The target is a DUF1311 domain-containing protein from Legionella.

Target sequence: MVNLHFKRILILGLLTVSFNTNAQTDKNVLMQRCRDLSENIISLVYSQGRSSCVEKLSSASMEVEAAGDWIMADNPLSAKQELEHAMFSLQYAELNSCNRYIQISHAKLEAQKIRNLL

Starting minibinder sequence: SKTEEELVEELASETVEEVLSKGGSFLDAVRLAKQRLDEARAGSDPEIAKLSKRAVVNEVIKVWFESQ

Co-folded model of the target and the binder:
């Protein structure tokens, strides 16, 4: 009887801990998506021939990285603002004949997806 | 003592030179510069820890393009 009650208490305690860690995992997952997206965007800078494209893609990369930092700081409003600024920068790059426009469009969509989950 | 601008230029130049010497890519240079800044912020160098990540990355881009 004592061993059975002890095992049931441990199982319930374990489930409670798992429930709490899921919320923190979501924050870390979104931050990592920002870090990965930031690297994808900065990787497009090397292929650019126009200084305005370099400027907008580097800005978008840094805005996405800053959004990840805001997520980890529990400030989703600032994270959303950074992602919106990144989306504007990426849209500018799409409209200004920057190289790798398909990848730029995909990056803008990923920024939007992360923003929508905040 | 060095200004923040001089430290940014030095960090970026040293990072780009090291990556180029090893046959690394532009992305490798950006990653290494960020790693060095993160290490400084973890307590290894308080003068480097104060540097703006945006300033460091922008300087890496500038130095890399000038080296090509």
């Amino acid at each position: 009887m004592v061993n059975l009650h002890f095992k049931r208490i441990l199982i319930l305690g374990l489930l409670t801990v798992s429930f709490n860690t899921n919320a923190q995992t979501d924050k870390n997952v979104l931050m990592q998506r920002c870090r990965d997206l930031s690297e994808n965007i900065i990787s497009l800078v090397y292929s650019q021939g126009r200084s305005s494209c370099v400027e907008k893609l580097s800005s978008a990369s840094m805005e996405v990285e800053a959004a990840g930092d805001w997520i980890m700081a529990d400030n989703p409003l600032s994270a959303k603002q950074e992602l919106e600024h990144a989306m504007f920068s990426l849209q500018y790059a799409e409209l200004n004949s920057c190289n790798r426009y398909i990848q730029i469009s995909h990056a803008k969509l990923e920024a939007q997806k992360i923003r929508n989950l905040l | 003592s060095k200004t923040e601008e001089e430290l940014v230029e030095e960090l970026a130049s040293e990072t780009v030179e090291e990556v180029l010497s090893k046959g690394g890519s532009f992305l490798d240079a950006v990653r290494l510069a960020k790693q060095r800044l993160d290490e400084a912020r973890a307590g290894s160098d308080p003068e480097i820890a104060k540097l703006s990540k945006r300033a460091v990355v922008n300087e890496v881009i500038k130095v890399w393009f000038e080296s090509q």

Every structure and every effect on binding described here is computed rather than measured.

## Candidate 1: R31E

Q: Does the binder edit R31E help or hurt?

A: It hurts predicted binding badly, so the starting design remains the reference, meaning the best design so far. In the binder's helix 2, R31 forms a salt bridge with target E39. With glutamate there, the binder has no reliable placement on the target, plausibly because two negative charges now face each other.

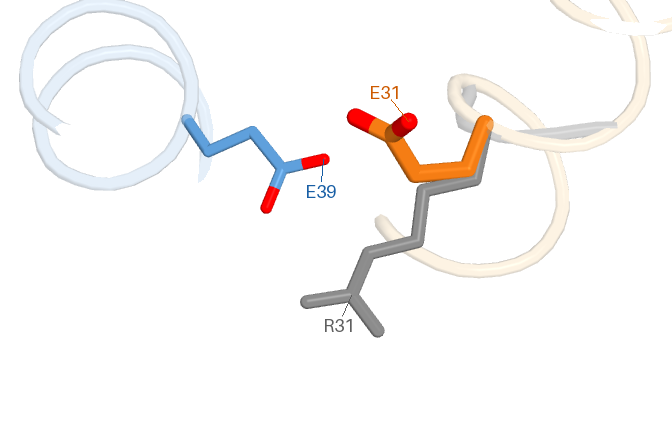
R31E is overlaid on the earlier design's pose near target E39, with the old side chain gray, the new one orange and target residues blue. Only one of the repeated predictions is pictured each time, with dashes for its possible hydrogen bonds; some don't hold up in repeat predictions, and the text doesn't count them.

## Candidate 2: L27Y

Q: Can you tell me whether binding gets worse or better with L27Y?

A: Much worse, the prediction says. Binder L27, in helix 2, only grazes target E39 and I42, and the tyrosine variant cannot be placed with confidence. The larger ring may not fit, though such light contacts do not establish a cause. Leucine stays.

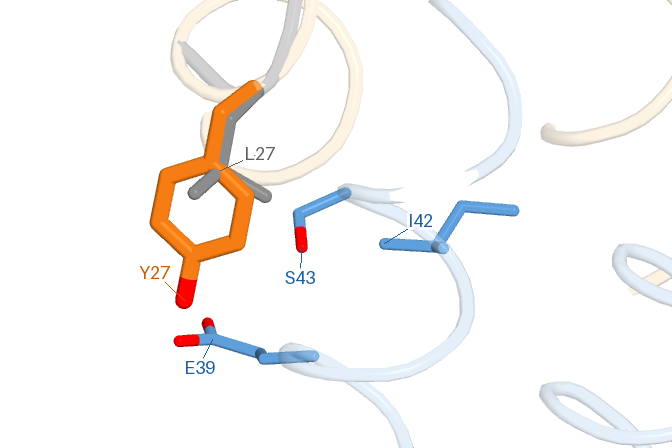
L27Y is overlaid on the earlier design's pose, beside target E39, I42 and S43.

## Candidate 3: F26Y

Q: Will F26Y let the binder engage the target more strongly?

A: No, far less strongly, as modelled. Binder F26, in helix 2, rests against target I42, V45 and Y46. Tyrosine adds only a hydroxyl, yet no dependable bound arrangement emerges. A polar tip may be hard to accommodate on this largely hydrophobic patch. The edit is dropped.

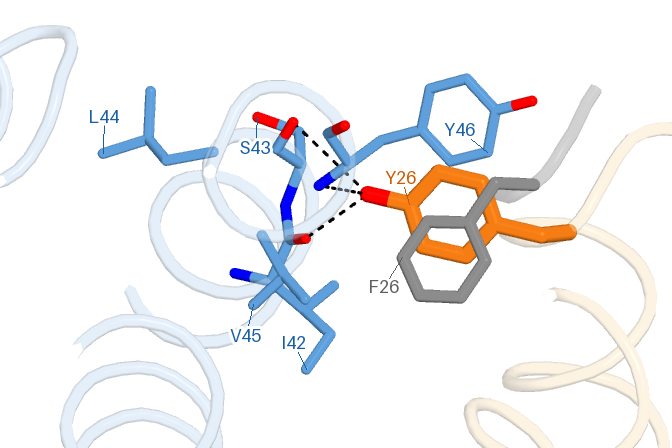
F26Y is shown with target residues including I42, V45 and Y46.

## Candidate 4: R31A

Q: Does R31A disrupt the binder's association with the target?

A: Yes, predicted association is weakened, and the reference stands. Alanine cannot form the salt bridge with target E39, and the binder's position becomes uncertain. Since alanine brings no repelling charge, the result suggests that the arginine itself contributes.

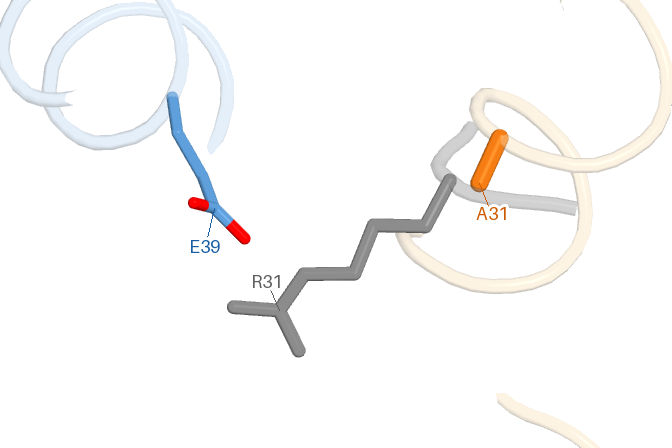
R31A is shown beside target E39.

## Candidate 5: W64F

Q: Does W64F help or hurt?

A: It helps predicted binding, and this candidate becomes the reference. At position 64 in the binder's helix 4, either ring lies against target Y46. The differences appear elsewhere: binder I61 gains packing with target V45, binder K53 moves its packing from target E65 to M62, and binder R54 trades contact with target M62 for a hydrogen bond to S59. The smaller ring may let the helix settle more favorably.

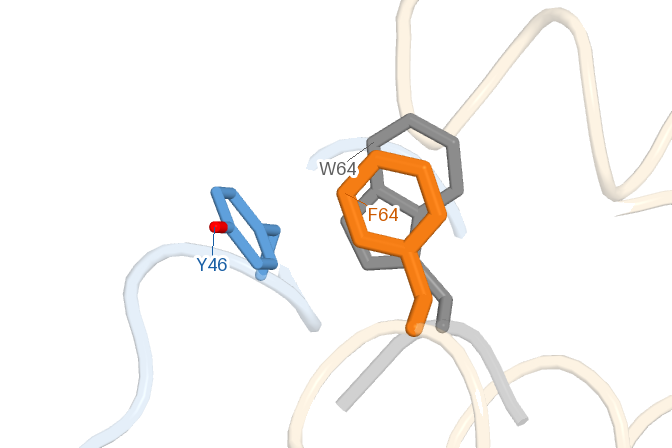
W64F is shown beside target Y46.

## Candidate 6: I61V

Q: Does binding get worse or better with I61V?

A: Much worse, by the computation, so isoleucine stays. Binder I61, in helix 4, sits against target V45. Valine is one carbon smaller and only brushes target V45, V54 and S58. It seems too short to fill the hydrophobic space between the proteins.

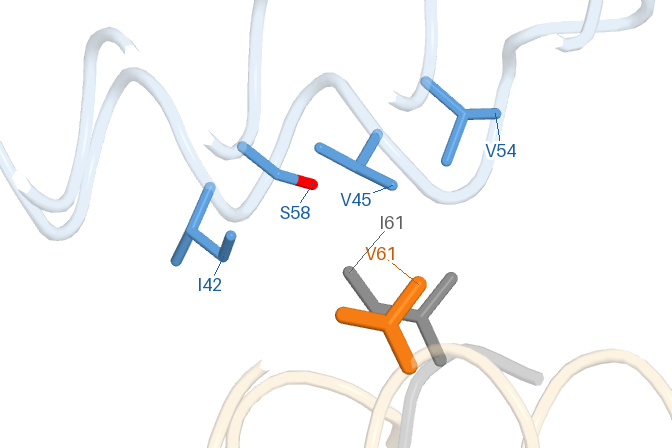
I61V is shown with target I42, V45, V54 and S58.

## Candidate 7: F64I

Q: Will F64I give the binder a stronger hold on the target?

A: No, a much weaker one is predicted, and F64 is kept. Isoleucine makes no lasting contact where phenylalanine meets target Y46. Binder V30 also loses target I42, and binder F65 loses target Y46. Both tryptophan and phenylalanine reach that tyrosine, so an aromatic ring's length and flat face probably matter beyond hydrophobicity alone.

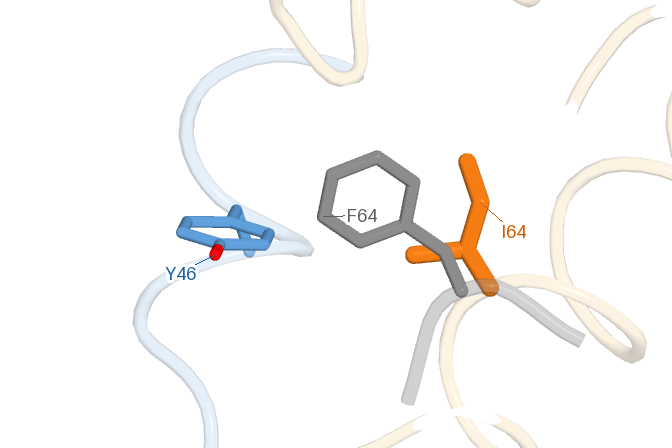
F64I is shown beside target Y46.

## Candidate 8: F26G

Q: Does F26G disrupt association with the target?

A: No, association is predicted to improve, and F26G joins W64F in the reference. The ring's contacts with target I42, V45 and Y46 give way to a hydrogen bond from the glycine backbone to Y46. Binder L27 gains packing with target I42, and binder R54 with target M62, while binder Q68 loses its hydrogen bond and packing with target Y46. Removing the side chain may let the backbone approach more closely.

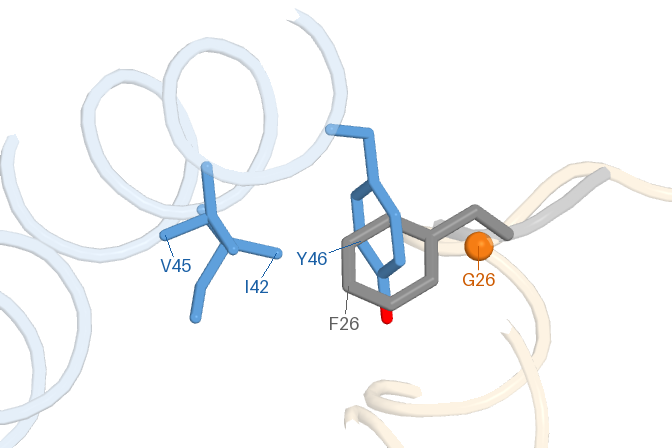
F26G is shown with target I42, V45 and Y46.

## Candidate 9: K53R

Q: Does K53R help or hurt?

A: It helps, according to the prediction, and is carried forward. In the reference, K53 in the binder's helix 4 forms a salt bridge with target E65. Arginine keeps that bridge and also leans against target M62. Its longer side chain and broad, flat tip probably make it easier to do both at once.

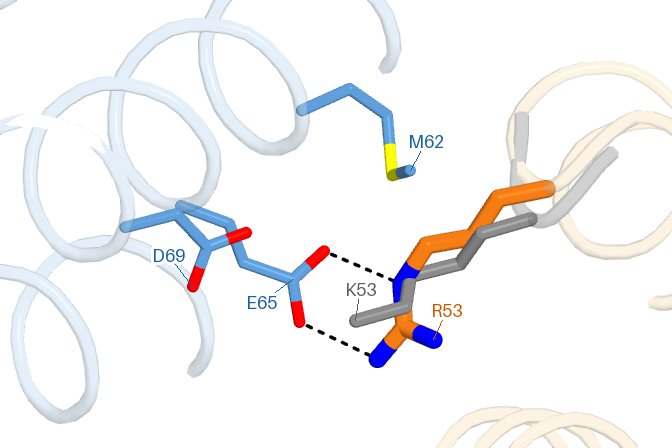
K53R is shown with target M62, E65 and D69.

## Candidate 10: F65K

Q: Can you tell me whether binding gets worse or better with F65K?

A: Most likely neither: predicted binding is about the same, and the reference keeps F65. This helix 4 residue contacts target V45, Y46 and V54. Lysine retains the packing with Y46 and forms a hydrogen bond to the backbone of target Q48, in a loop. The polar gain may offset the hydrophobic loss.

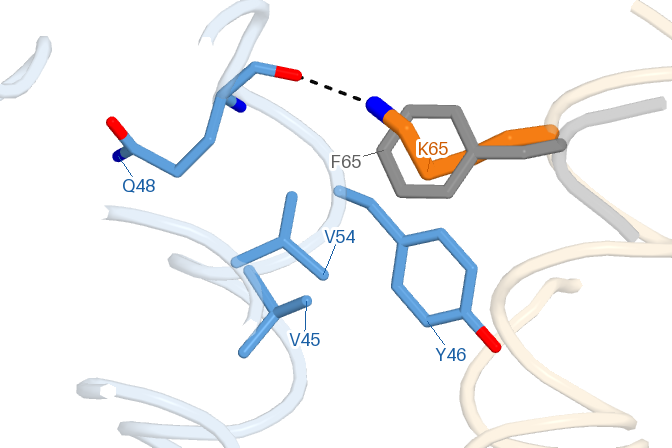
F65K is shown with target V45, Y46, Q48 and V54.

## Candidate 11: I61L

Q: Will I61L let the binder engage the target more strongly?

A: No, far less strongly in the prediction, so the edit is dropped. Binder I61 now nestles against target V45 and Y46, whereas leucine yields no trustworthy placement. Leucine has the same size but branches differently. Together with the valine result, this suggests that both shape and reach matter here.

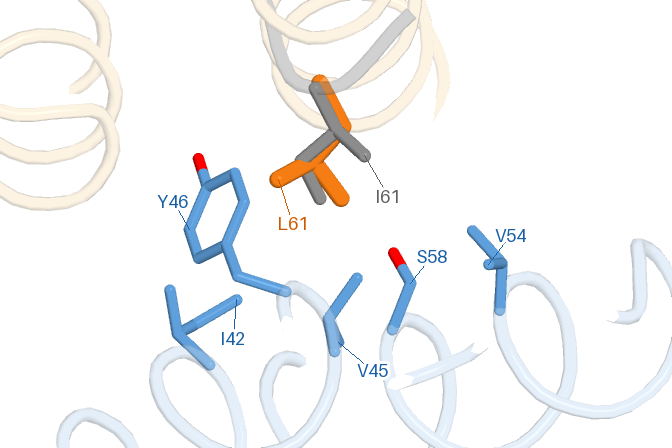
I61L is shown with target I42, V45, Y46, V54 and S58.

## Candidate 12: R31H

Q: Does R31H disrupt the binder's association with the target?

A: Yes, modelled association is severely disrupted, and arginine stays. Both residues lie against target E39, but histidine offers a hydrogen bond in place of the salt bridge. Shorter and mostly uncharged at neutral pH, it is probably a poor substitute for a full positive charge.

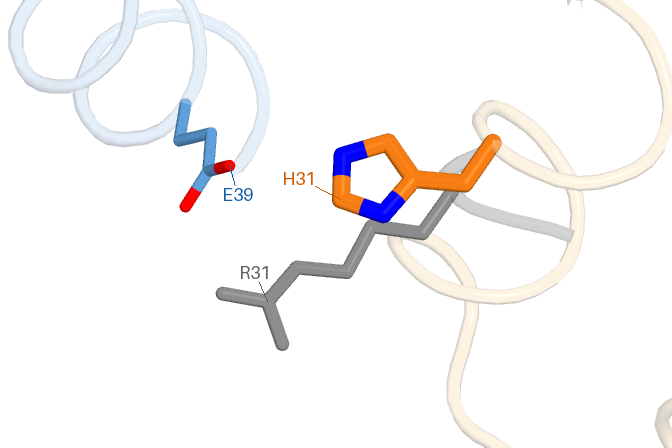
R31H is shown beside target E39.

## Candidate 13: G26V

Q: Does G26V help or hurt?

A: It hurts predicted binding greatly, and glycine is retained. The backbone hydrogen bond to target Y46 disappears, and valine only skims target I42. Binder I61 also loses contact with target Y46. A branched side chain may hold the backbone away while offering little packing in return.

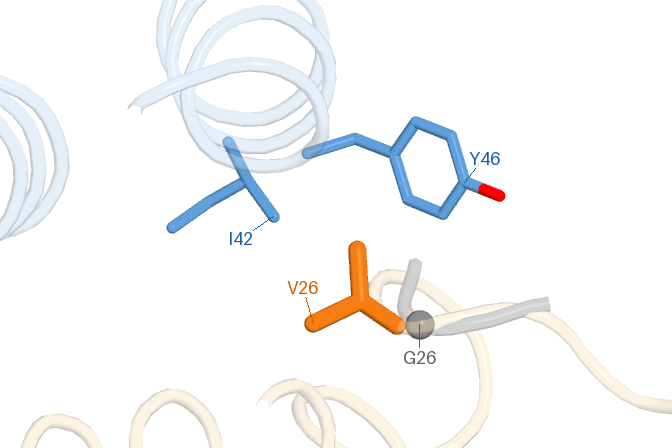
G26V is shown with target I42 and Y46.

## Candidate 14: G26L

Q: Is binding worse or better with G26L?

A: Far worse, as computed, so the reference is unchanged. Leucine covers target I42, V45 and Y46, like the original phenylalanine, and binder Q68 regains its hydrogen bond and packing with Y46. However, that target tyrosine loses both the backbone hydrogen bond from position 26 and its contact with binder I61. Valine causes the same losses, suggesting that these interactions outweigh the added ones.

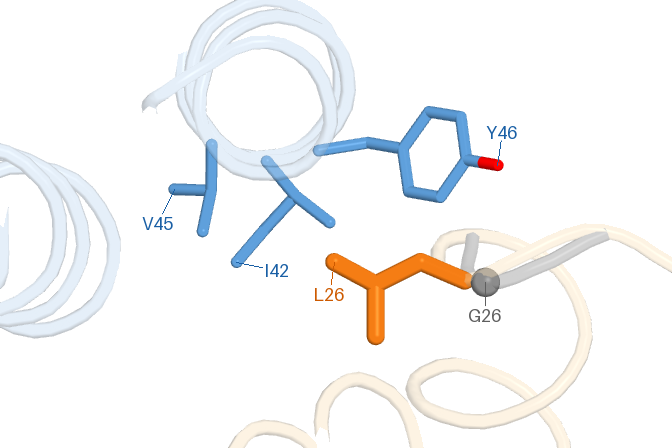
G26L is shown with target I42, V45 and Y46.

## Candidate 15: F65M

Q: Will F65M let the binder engage the target more strongly?

A: Yes, more strongly by prediction, and F65M enters the reference. Methionine keeps phenylalanine's contacts with target Y46 and V54 but gives up V45. The contacts alone do not explain the gain. A flexible chain that, unlike lysine, is also uncharged may simply fit this surface better.

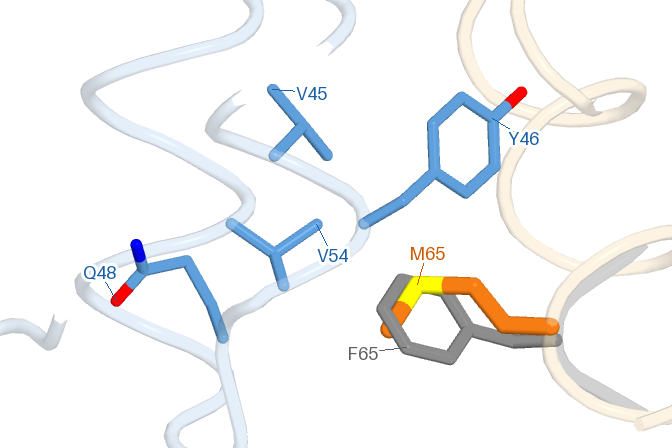
F65M is shown with target V45, Y46, Q48 and V54.

## Candidate 16: R53D

Q: Does R53D disrupt association with the target?

A: Yes, predicted association suffers heavily, and R53 stays. The salt bridge with target E65 and the packing with M62 are lost, and the binder shifts so that aspartate touches and hydrogen-bonds to target Y46. Binder I61 picks up target V54 and S58, but binder L27 and V30 leave target I42, and binder R31 loses its bridge to target E39. Repulsion between aspartate and target E65 plausibly drives the move.

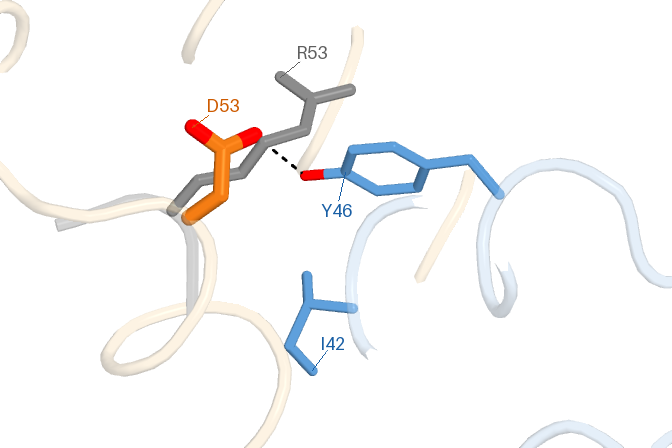
R53D is shown with target I42 and Y46, with the old binder overlaid on the new pose.

## Candidate 17: R31H

Q: With M65 now in the reference, does R31H help or hurt?

A: It again hurts predicted binding badly and is dropped. Histidine touches target E39 and hydrogen-bonds to it, but arginine's salt bridge is gone. The same outcome against a different reference supports the inference that charge matters here.

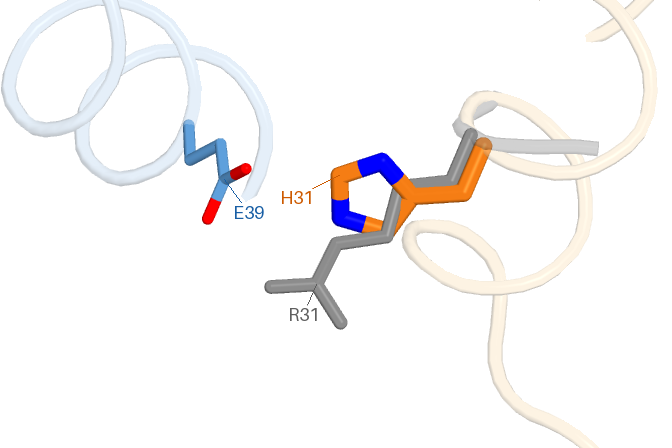
R31H is shown next to target E39.

## The resulting design

The best design overall is candidate 15, which carries F26G+K53R+W64F+F65M. It is predicted to bind far better than the starting design, and its interface is modelled with confidence.

Final sequence: SKTEEELVEELASETVEEVLSKGGSGLDAVRLAKQRLDEARAGSDPEIAKLSRRAVVNEVIKVFMESQ

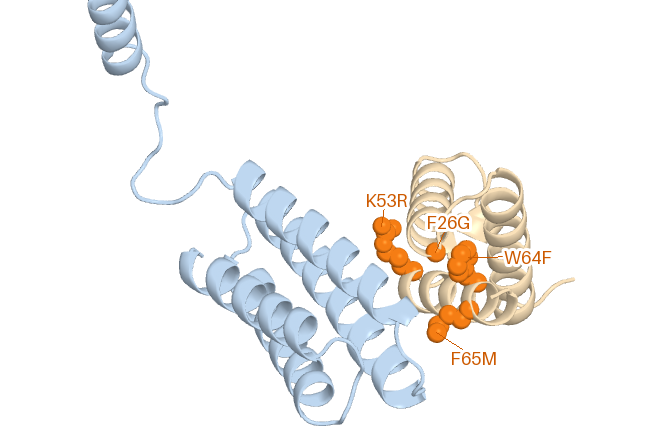
The whole final complex shows the target in pale blue and the binder in pale orange, with side chains that differ from the start as orange spheres.

## What this target wants from a binder

Around target I42, V45, Y46 and V54, the predictions favor closely fitted hydrophobic side chains. On the binder, that means isoleucine at 61 rather than valine or leucine, phenylalanine at 64 rather than tryptophan or isoleucine, and methionine at the more tolerant position 65. At binder position 26 they favor glycine, whose backbone bonds to target Y46, over every larger residue tried. Binder L27 and V30 cover target I42, and tyrosine at 27 is disfavored.

Opposite the target's acidic residues, the predictions favor arginine: binder R31 for target E39, and binder R53 for target E65 and nearby M62. Acidic residues at either position are best avoided, as are alanine and histidine at 31. Binder K34 also pairs with target E65, binder R54 and V57 rest against target M62, and binder N58 hydrogen-bonds to target S58, although no candidate tests these positions.